Researcher: The target is a DUF960 family protein from Turicibacter sanguinis: MKRYLTSGVNEKVPIQIQLFCWNEYDKCNQNQESDYLHIFRIEAIQEVVGYKLNIIHEQEQPLYSCSHQINWNSLIDVDKIYIIKQDDYEIMLLAEEY

The starting antibody Fv, with heavy (HC) and light (LC) chains each numbered sequentially, is: VH: EVQLQESGPSLVKPSQTLSLTCSVTGDTSSVNDVSWIRKFPGNKLEYMGYINYSGRIYYHPSLKSRISITRDTSKNQYYLQLNSVTTEDTATYYCASNSVGVWGAGTTVTVSS VL: DIVLTQSPATLSVTPGDSVSLSCRASQSIFKTLHWYQQKSHESPRLLIKYAKTLMSGIPSRFSGSGSGTDFTLSINSVETEDFGMYFCQQSLLYPLTFGGGTKLEIK

Predicted structure:
Amino acid sequence: MKRYLTSGVNEKVPIQIQLFCWNEYDKCNQNQESDYLHIFRIEAIQEVVGYKLNIIHEQEQPLYSCSHQINWNSLIDVDKIYIIKQDDYEIMLLAEEY
Amino acid sequence: EVQLQESGPSLVKPSQTLSLTCSVTGDTSSVNDVSWIRKFPGNKLEYMGYINYSGRIYYHPSLKSRISITRDTSKNQYYLQLNSVTTEDTATYYCASNSVGVWGAGTTVTVSS
Amino acid sequence: DIVLTQSPATLSVTPGDSVSLSCRASQSIFKTLHWYQQKSHESPRLLIKYAKTLMSGIPSRFSGSGSGTDFTLSINSVETEDFGMYFCQQSLLYPLTFGGGTKLEIK
């Protein structure tokens, strides 16, 4: 299955975040029924030194939600990313692109 | 406010290397990517490739064997090299940033003996 | 590669007319479709991003619609400054591609 990202993701989403979201998507697919649409909500949590990102992985069918935190050292300009599974490819895109 | 400006030769001989520079001025920290696009005679636009803030590069497959896109972040400059040019490479070349929605004015390059 | 087909190639109108320009994608691109205007001797200007979002400073007579494969740029009451070339561009998959353009000209 080929895996793509949009130019919007390339411009706004750091590679570390992209790889994290793909990894969580892959774990979800291996361990339970997977929806065609996966949502990753991202929020910055300000710390004493730097930031953490809270990334919430969601899907609707079957209902699933899991939160993760990763260390981060700046603000991020994106708050929601989708991974969409099509018949012959998977693609990461911004919410405004769907 | 961000401005992009292309510079380089207006005439290049066949088989030589076309080298262009994109200079970024103004709020340079808002520029997350620089793309190179060219417009052929007849108004056809071709997306040649990009380099983003992390240094990740993409090249159009038809150009991959002869294109190079690089940058110097200390100078806020981005570079296009296109090797082994032919008359079919005659075009107006633009640099652009999608993150700020700005295109340079373009520079017309003619490939001719 | 994703092919974008723009129609018509040329559209001749009188100022005050309302027009629609078409862009069709060879496969679904969701809303990853953008509209540019290019007037003579100018660089392209982004009018609409993501099918429907009007860029700041663009007159409200411009609007975009569509998703998937069929997209429309509408100009409500064309003004003399609107004549020029209009291109659509997709950003779903690399290589990024442009449509062949629609020339909007005075009748």
């Amino acid at each position: 299955m080929k895996r793509y990202l949009t130019s919007g993701v390339n411009e706004k989403v750091p590679i570390q975040i992209q790889l994290f979201c793909w990894n969580e998507y892959d774990k979800c697919n291996q361990n339970q029924e997977s929806d065609y649409l996966h949502i990753f909500r991202i929020e910055a949590i300000q710390e004493v030194v730097g930031y953490k990102l809270n990334i919430i992985h969601e899907q609707e069918q079957p209902l699933y939600s899991c939160s993760h935190q990763i260390n981060w050292n700046s603000l991020i300009d994106v708050d929601k990313i989708y991974i969409i599974k099509q018949d012959d490819y998977e693609i990461m895109l911004l919410a405004e692109e769907y | 406010e961000v401005q992009l400006q292309e510079s380089g030769p207006s005439l290049v001989k066949p088989s030589q290397t076309l080298s262009l520079t994109c200079s970024v001025t103004g709020d340079t920290s808002s520029v997350n990517d620089v793309s190179w696009i060219r417009k052929f005679p007849g108004n056809k636009l071709e997306y040649m490739g990009y380099i983003n803030y992390s240094g990740r590069i993409y090249y159009h497959p038809s150009l991959k064997s002869r294109i190079s896109i690089t940058r110097d972040t200390s100078k806020n400059q981005y570079y296009l090299q296109l090797n082994s040019v032919t008359t079919e490479d005659t075009a107006t070349y633009y640099c652009a940033s999608n993150s700020v929605g700005v295109w340079g004015a373009g520079t017309t390059v003619t490939v001719s003996s | 590669d994703i092919v974008l087909t723009q129609s018509p190639a040329t559209l001749s109108v009188t100022p005050g007319d309302s027009v629609s320009l078409s862009c069709r994608a060879s496969q679904s691109i969701f809303k990853t479709l953008h509209w540019y205007q290019q007037k003579s001797h100018e660089s392209p200007r982004l009018l609409i991003k993501y099918a429907k979002t009007l860029m700041s400073g663009i007159p409200s007579r411009f609007s975009g619609s569509g998703s998937g494969t069929d997209f429309t740029l509408s100009i409500n009451s064309v003004e003399t400054e609107d004549f020029g070339m209009y291109f659509c561009q997709q950003s779903l998959l690399y290589p990024l591609t442009f449509g062949g353009g629609t020339k909007l000209e005075i009748k």

Modeller: All structures and outcomes here are computed predictions, untested by experiment.

Researcher: What does LC Y50F+L92T do?

Modeller: Predicted binding is greatly reduced, and no reliable complex emerges. LC Y50 lies against target E96 and E97, hydrogen bonding to E97, while LC L92 meets target I91. Phenylalanine lacks the hydroxyl and threonine offers less hydrophobic surface, so either change could be responsible.

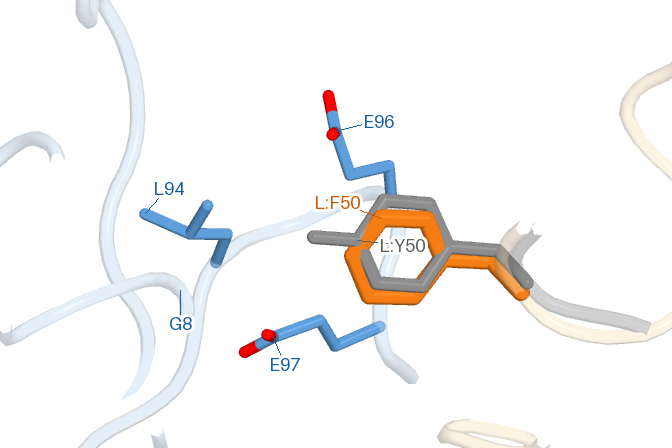
LC Y50F overlaid on the earlier pose, with the old side chain gray, the new orange, and target residues including E96 and E97 blue. Dashes in these pictures mark polar contacts in a single prediction; the discussion ignores those that don't recur across predictions.

Researcher: And HC Y50E with LC S91D?

Modeller: That is predicted to be very harmful. HC Y50 hydrogen bonds to target N10, and LC S91 shares a backbone bond with target S7. The variant cannot be placed confidently, perhaps because it adds negative charges near target E11 and E97.

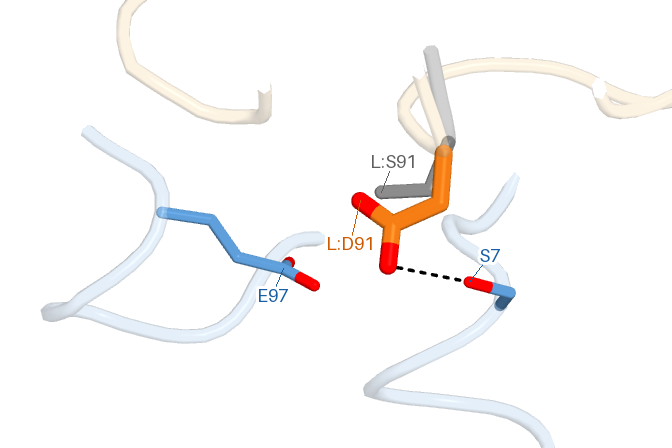
LC S91D with target S7 and E97.

Researcher: How does LC K31Y+L93F fare?

Modeller: Predicted binding is essentially unchanged, so the starting sequence remains the working design. LC Y31 keeps the backbone bond to target E97 but loses lysine's hydrogen bond to target Y98. LC F93 reaches beyond target Y4 to Y89 and I91, without a net benefit for the pair.

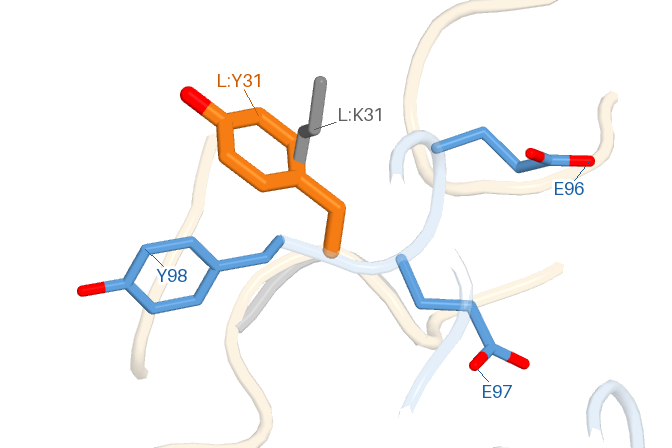
LC K31Y with target E96, E97 and Y98.

Researcher: What about LC Y94P+P95L?

Modeller: It is predicted to impair binding severely. LC Y94 rests against target S7, whereas LC P95 has no consistent contact. The variant's position is uncertain; moving a proline probably reshapes the loop, besides removing an aromatic ring.

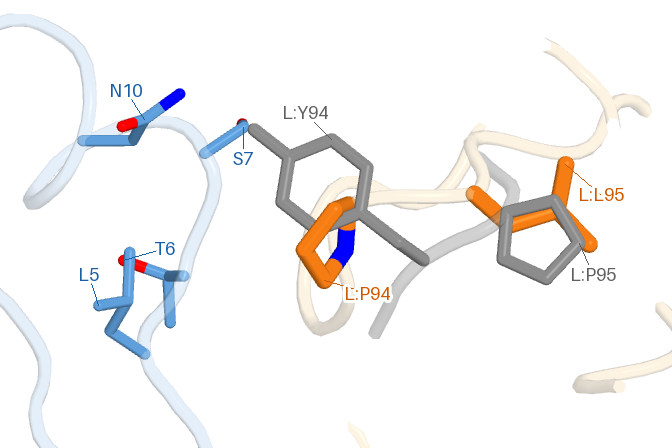
LC Y94P+P95L with target L5, T6, S7 and N10.

Researcher: Suppose we combine HC N32S+Y53S with LC K31R+T32V.

Modeller: Predicted binding is sharply reduced, with no dependable pose. The original HC residues only graze the target, while LC K31 and T32 both contact target E97. Valine may suit that acidic neighbour less than polar threonine, but these changes cannot be separated.

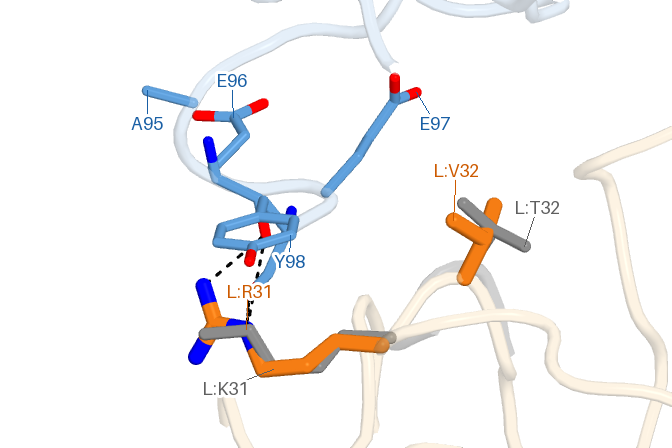
LC K31R+T32V with target E96, E97 and Y98.

Researcher: What happens with HC N52D and LC F30M?

Modeller: The pair is predicted to be very harmful. HC N52 skims target N10, and LC F30 nestles against target I84, L93 and Y98. Flexible methionine may fill that hydrophobic patch less well than phenylalanine, though there is no trustworthy complex to inspect.

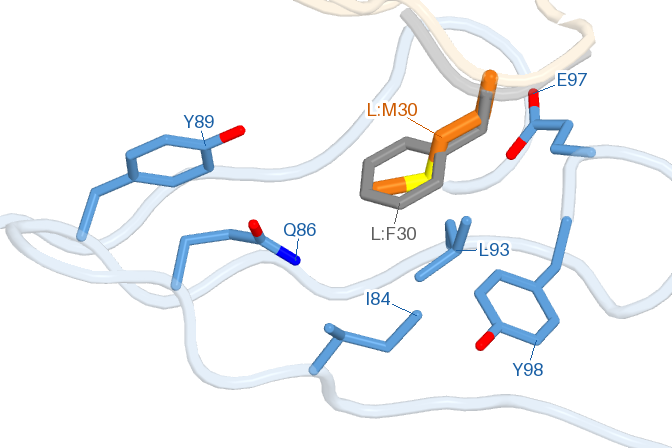
LC F30M with target I84, L93 and Y98.

Researcher: And HC Y53S with LC Y94I?

Modeller: This is predicted to be harmless, but is not carried forward. HC position 53 is peripheral with either residue. LC I94 loses tyrosine's contact with target S7, and LC S91 loses its backbone bond there. New packing of HC Y50 against target S7 and HC R56 against target N10 may compensate.

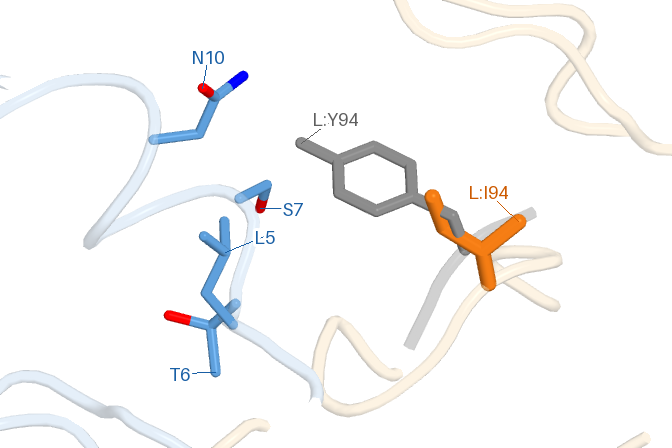
LC Y94I with target S7 and N10.

Researcher: What comes of HC G101S with LC S91T?

Modeller: Predicted binding is improved, and this becomes the working design. LC T91 retains the backbone bond to target S7, and HC position 101 still makes no lasting contact. Elsewhere, HC S99 gains hydrogen bonds to target S7 and E11, and HC N32 settles against E11, suggesting an indirect benefit through loop positioning.

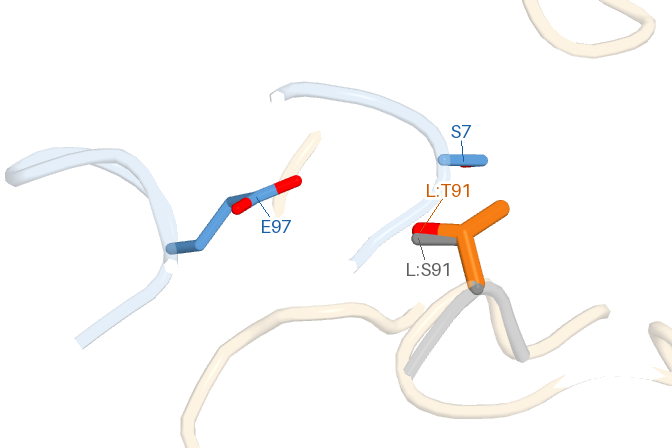
LC S91T with target S7 and E97.

Researcher: How about HC D33R with LC F30R+T32K+L93S?

Modeller: That is predicted to impair binding greatly, leaving the complex unresolved. HC D33 brushes target N10 and E11, while LC F30, T32 and L93 meet target Y98, E97 and Y4, respectively. Positive charges near the target's glutamates apparently cannot replace that packing.

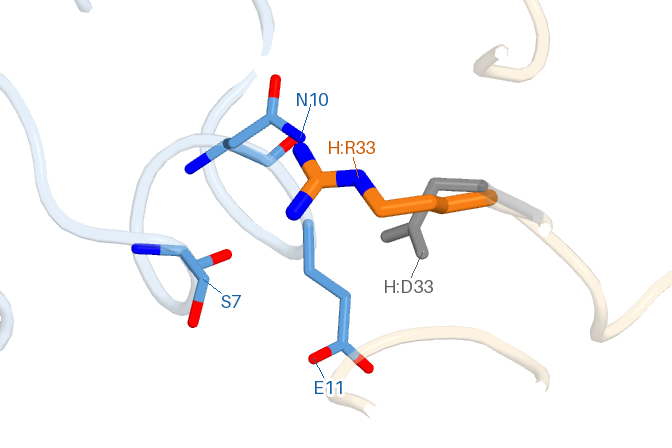
HC D33R overlaid on the earlier pose, with target S7, N10 and E11.

Researcher: What does HC N52A with LC Y94F give?

Modeller: Predicted binding is reduced. In the working design, both original residues hydrogen bond to target N10, and neither replacement does, although LC F94 still touches target S7. HC R56 gains a bond to N10, seemingly too little to offset those losses and other lost HC packing against target N10 and E11.

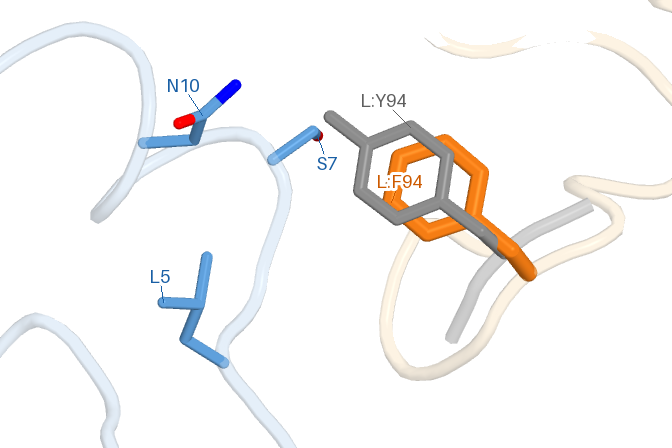
LC Y94F with target L5, S7 and N10.

Researcher: And LC L92D+L93S?

Modeller: Predicted binding is much reduced, with no convincing arrangement of the chains. LC L92 and L93 cover target I91 and Y4, respectively. A charged residue and a small polar one are probably poor partners for that hydrophobic surface.

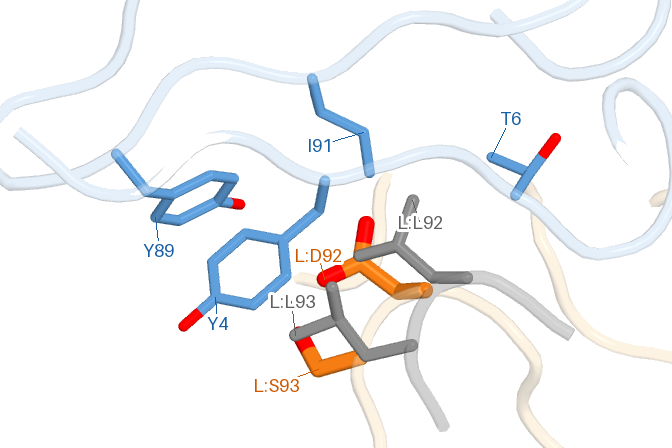
LC L92D+L93S overlaid on the earlier pose, with target Y4, Y89 and I91.

Researcher: Consider HC D33N+Y53S with LC K31R+T91S.

Modeller: Predicted binding is about unchanged, and the working design stays. LC R31 and S91 preserve the backbone bonds to target E97 and S7, and the arginine adds a bond to target E96's backbone. That may balance the loss of HC hydrogen bonds to target S7, N10 and I15.

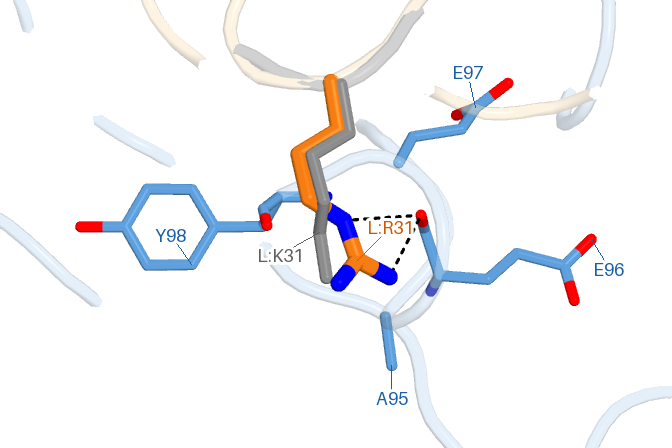
LC K31R with target E96, E97 and Y98.

Researcher: What about LC K31P+Y94P?

Modeller: These changes are predicted to be very harmful, and the binder cannot be located reliably. LC K31 bonds backbone to backbone with target E97, and LC Y94 contacts target S7 and N10. Proline lacks an amide hydrogen and restricts the backbone, so it could disrupt either loop.

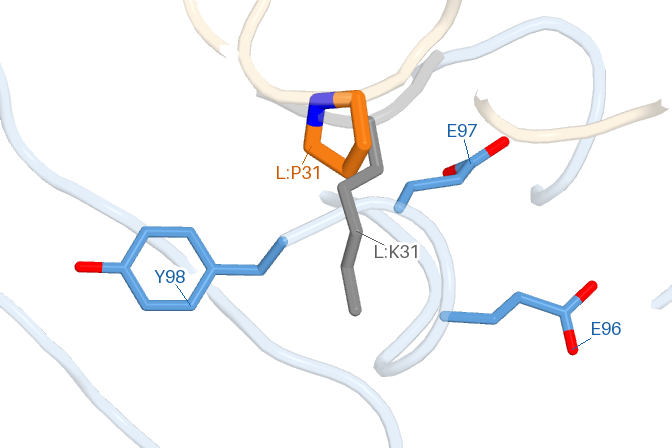
LC K31P with target E96, E97 and Y98.

Researcher: How does HC N32T+D33Q compare?

Modeller: It is predicted to be harmless, and the working design stays as it is. HC Q33 hydrogen bonds to target N10 and E11, which aspartate only brushes. However, HC T32 loses asparagine's bond to target E11, and HC N52 releases target N10, so contacts appear to be traded.

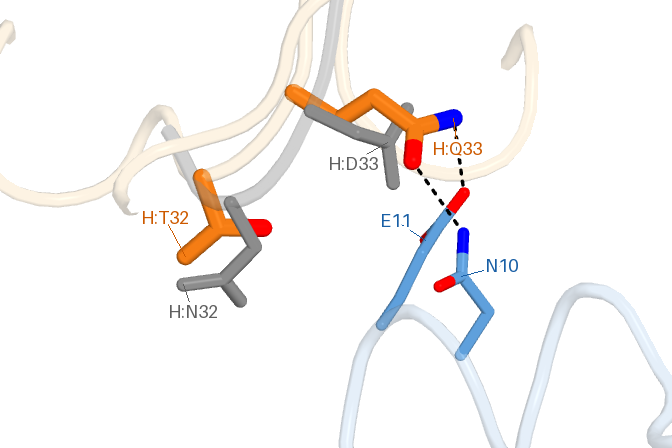
HC N32T+D33Q with target N10 and E11.

Researcher: What is the effect of LC F30L+L96S?

Modeller: It is predicted to impair binding severely, and no credible complex forms. LC F30 rests on target Y98, and LC L96 on target S7. Leucine lacks phenylalanine's flat aromatic face, and serine is much smaller than the leucine it replaces, so packing may suffer at either site.

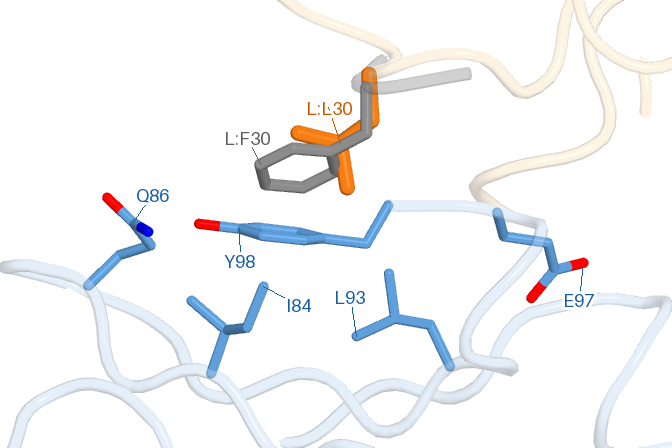
LC F30L with target I84, L93 and Y98.

Researcher: And HC D33Y+Y53S with LC Y94W+L96W?

Modeller: Predicted binding is greatly improved, and all four changes enter the working design. HC Y33 lies against target E11, replacing a like charge, while HC S53 gives up a bond to target I15. LC W94 contacts target Y4 instead of S7 and N10, and LC W96 takes over leucine's packing against target S7. Nearby, LC T91 gains a hydrogen bond to target S7, and LC L93 reaches target Y89. Larger rings plausibly fill the interface better, but no single change can take the credit.

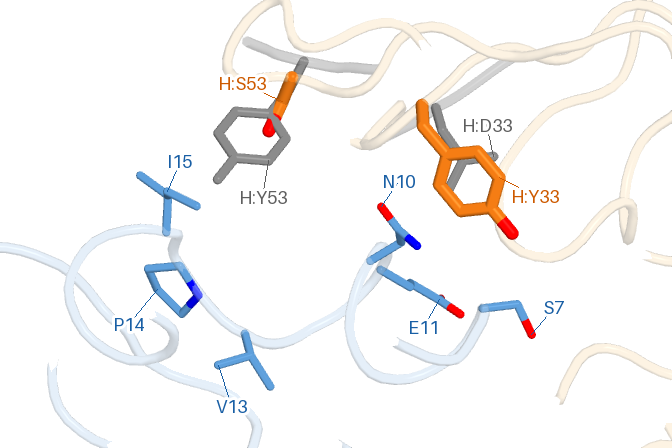
HC D33Y+Y53S with target N10, E11 and I15.

Researcher: How does LC F30Y+L93F do?

Modeller: Predicted binding is greatly reduced. The contacts do not explain this: LC Y30 meets target I84 and Y98 just as phenylalanine does, and LC F93 keeps target Y4 and Y89 while adding I91. Since LC L93F is tolerated in an earlier pairing, the new hydroxyl beside a hydrophobic patch is a possible cause, though the surrounding sequence now differs.

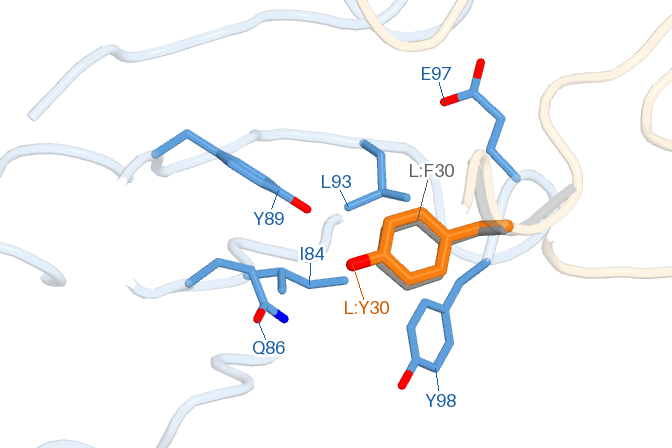
LC F30Y with target I84, L93 and Y98.

Researcher: What about HC V100L with LC Y50I?

Modeller: That is predicted to be helpful, and both changes are kept. HC position 100 has no persistent target contact before or after, and LC I50 lies against target E96 and E97, as tyrosine does. These contacts leave the gain unexplained, but they suggest that LC position 50 needs neither a ring nor a hydroxyl in this design.

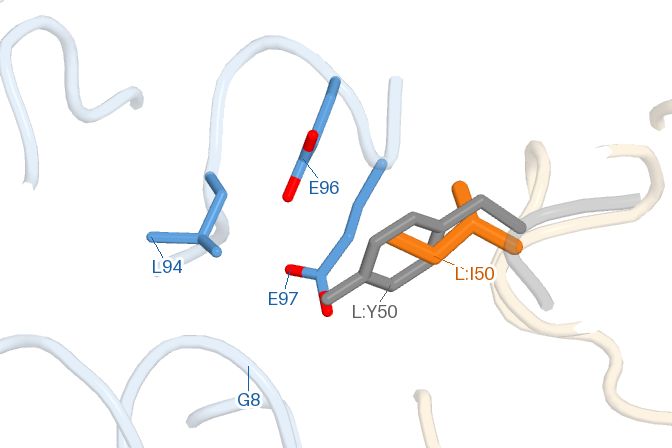
LC Y50I with target E96 and E97.

Researcher: Which design is best overall?

Modeller: The one carrying HC D33Y+Y53S+V100L+G101S and LC Y50I+S91T+Y94W+L96W. Its predicted binding is greatly improved over the start, and its interface is modelled with confidence. Its sequence is: VH: EVQLQESGPSLVKPSQTLSLTCSVTGDTSSVNYVSWIRKFPGNKLEYMGYINSSGRIYYHPSLKSRISITRDTSKNQYYLQLNSVTTEDTATYYCASNSLSVWGAGTTVTVSS VL: DIVLTQSPATLSVTPGDSVSLSCRASQSIFKTLHWYQQKSHESPRLLIKIAKTLMSGIPSRFSGSGSGTDFTLSINSVETEDFGMYFCQQTLLWPWTFGGGTKLEIK

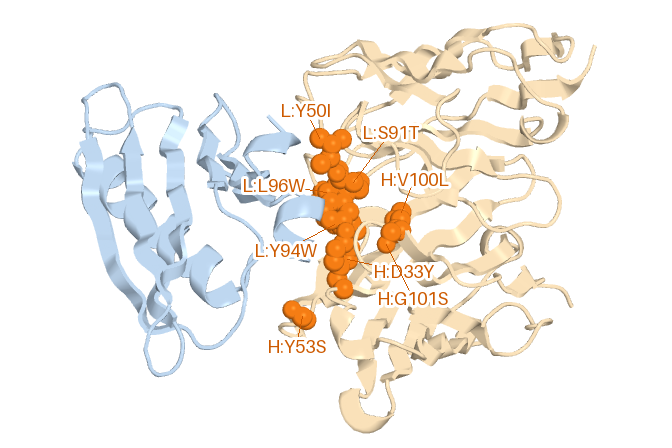
The whole final complex, with the target pale blue, the binder pale orange, and side chains that differ from the start as orange spheres.

Researcher: So what does this target want from a binder?

Modeller: The predictions favor broad aromatic and hydrophobic packing around a few hydrogen bonds. Tyrosines at HC 33 and 50 cover target N10 and E11, and tryptophans at LC 94 and 96 cover target Y4, T6 and S7. Leucines at LC 92 and 93 suit the surface formed by target Y4, Y89 and I91. Small hydroxyl side chains supply polar contacts, LC T91 to target S7 and HC S99 to target E11.

At the target's C-terminal end, they favor phenylalanine at LC 30 against target Y98; every variant replacing it fares far worse, although each carries other changes too. LC 31 accepts lysine, arginine or tyrosine, all preserving the backbone bond to target E97, with LC T32 and I50 packed alongside.

The predictions argue against prolines at LC 31 and 94, small polar or charged residues in place of the hydrophobic contacts, and new acidic residues near target S7 and N10. Because every variant combines changes, these preferences are best supported as combinations.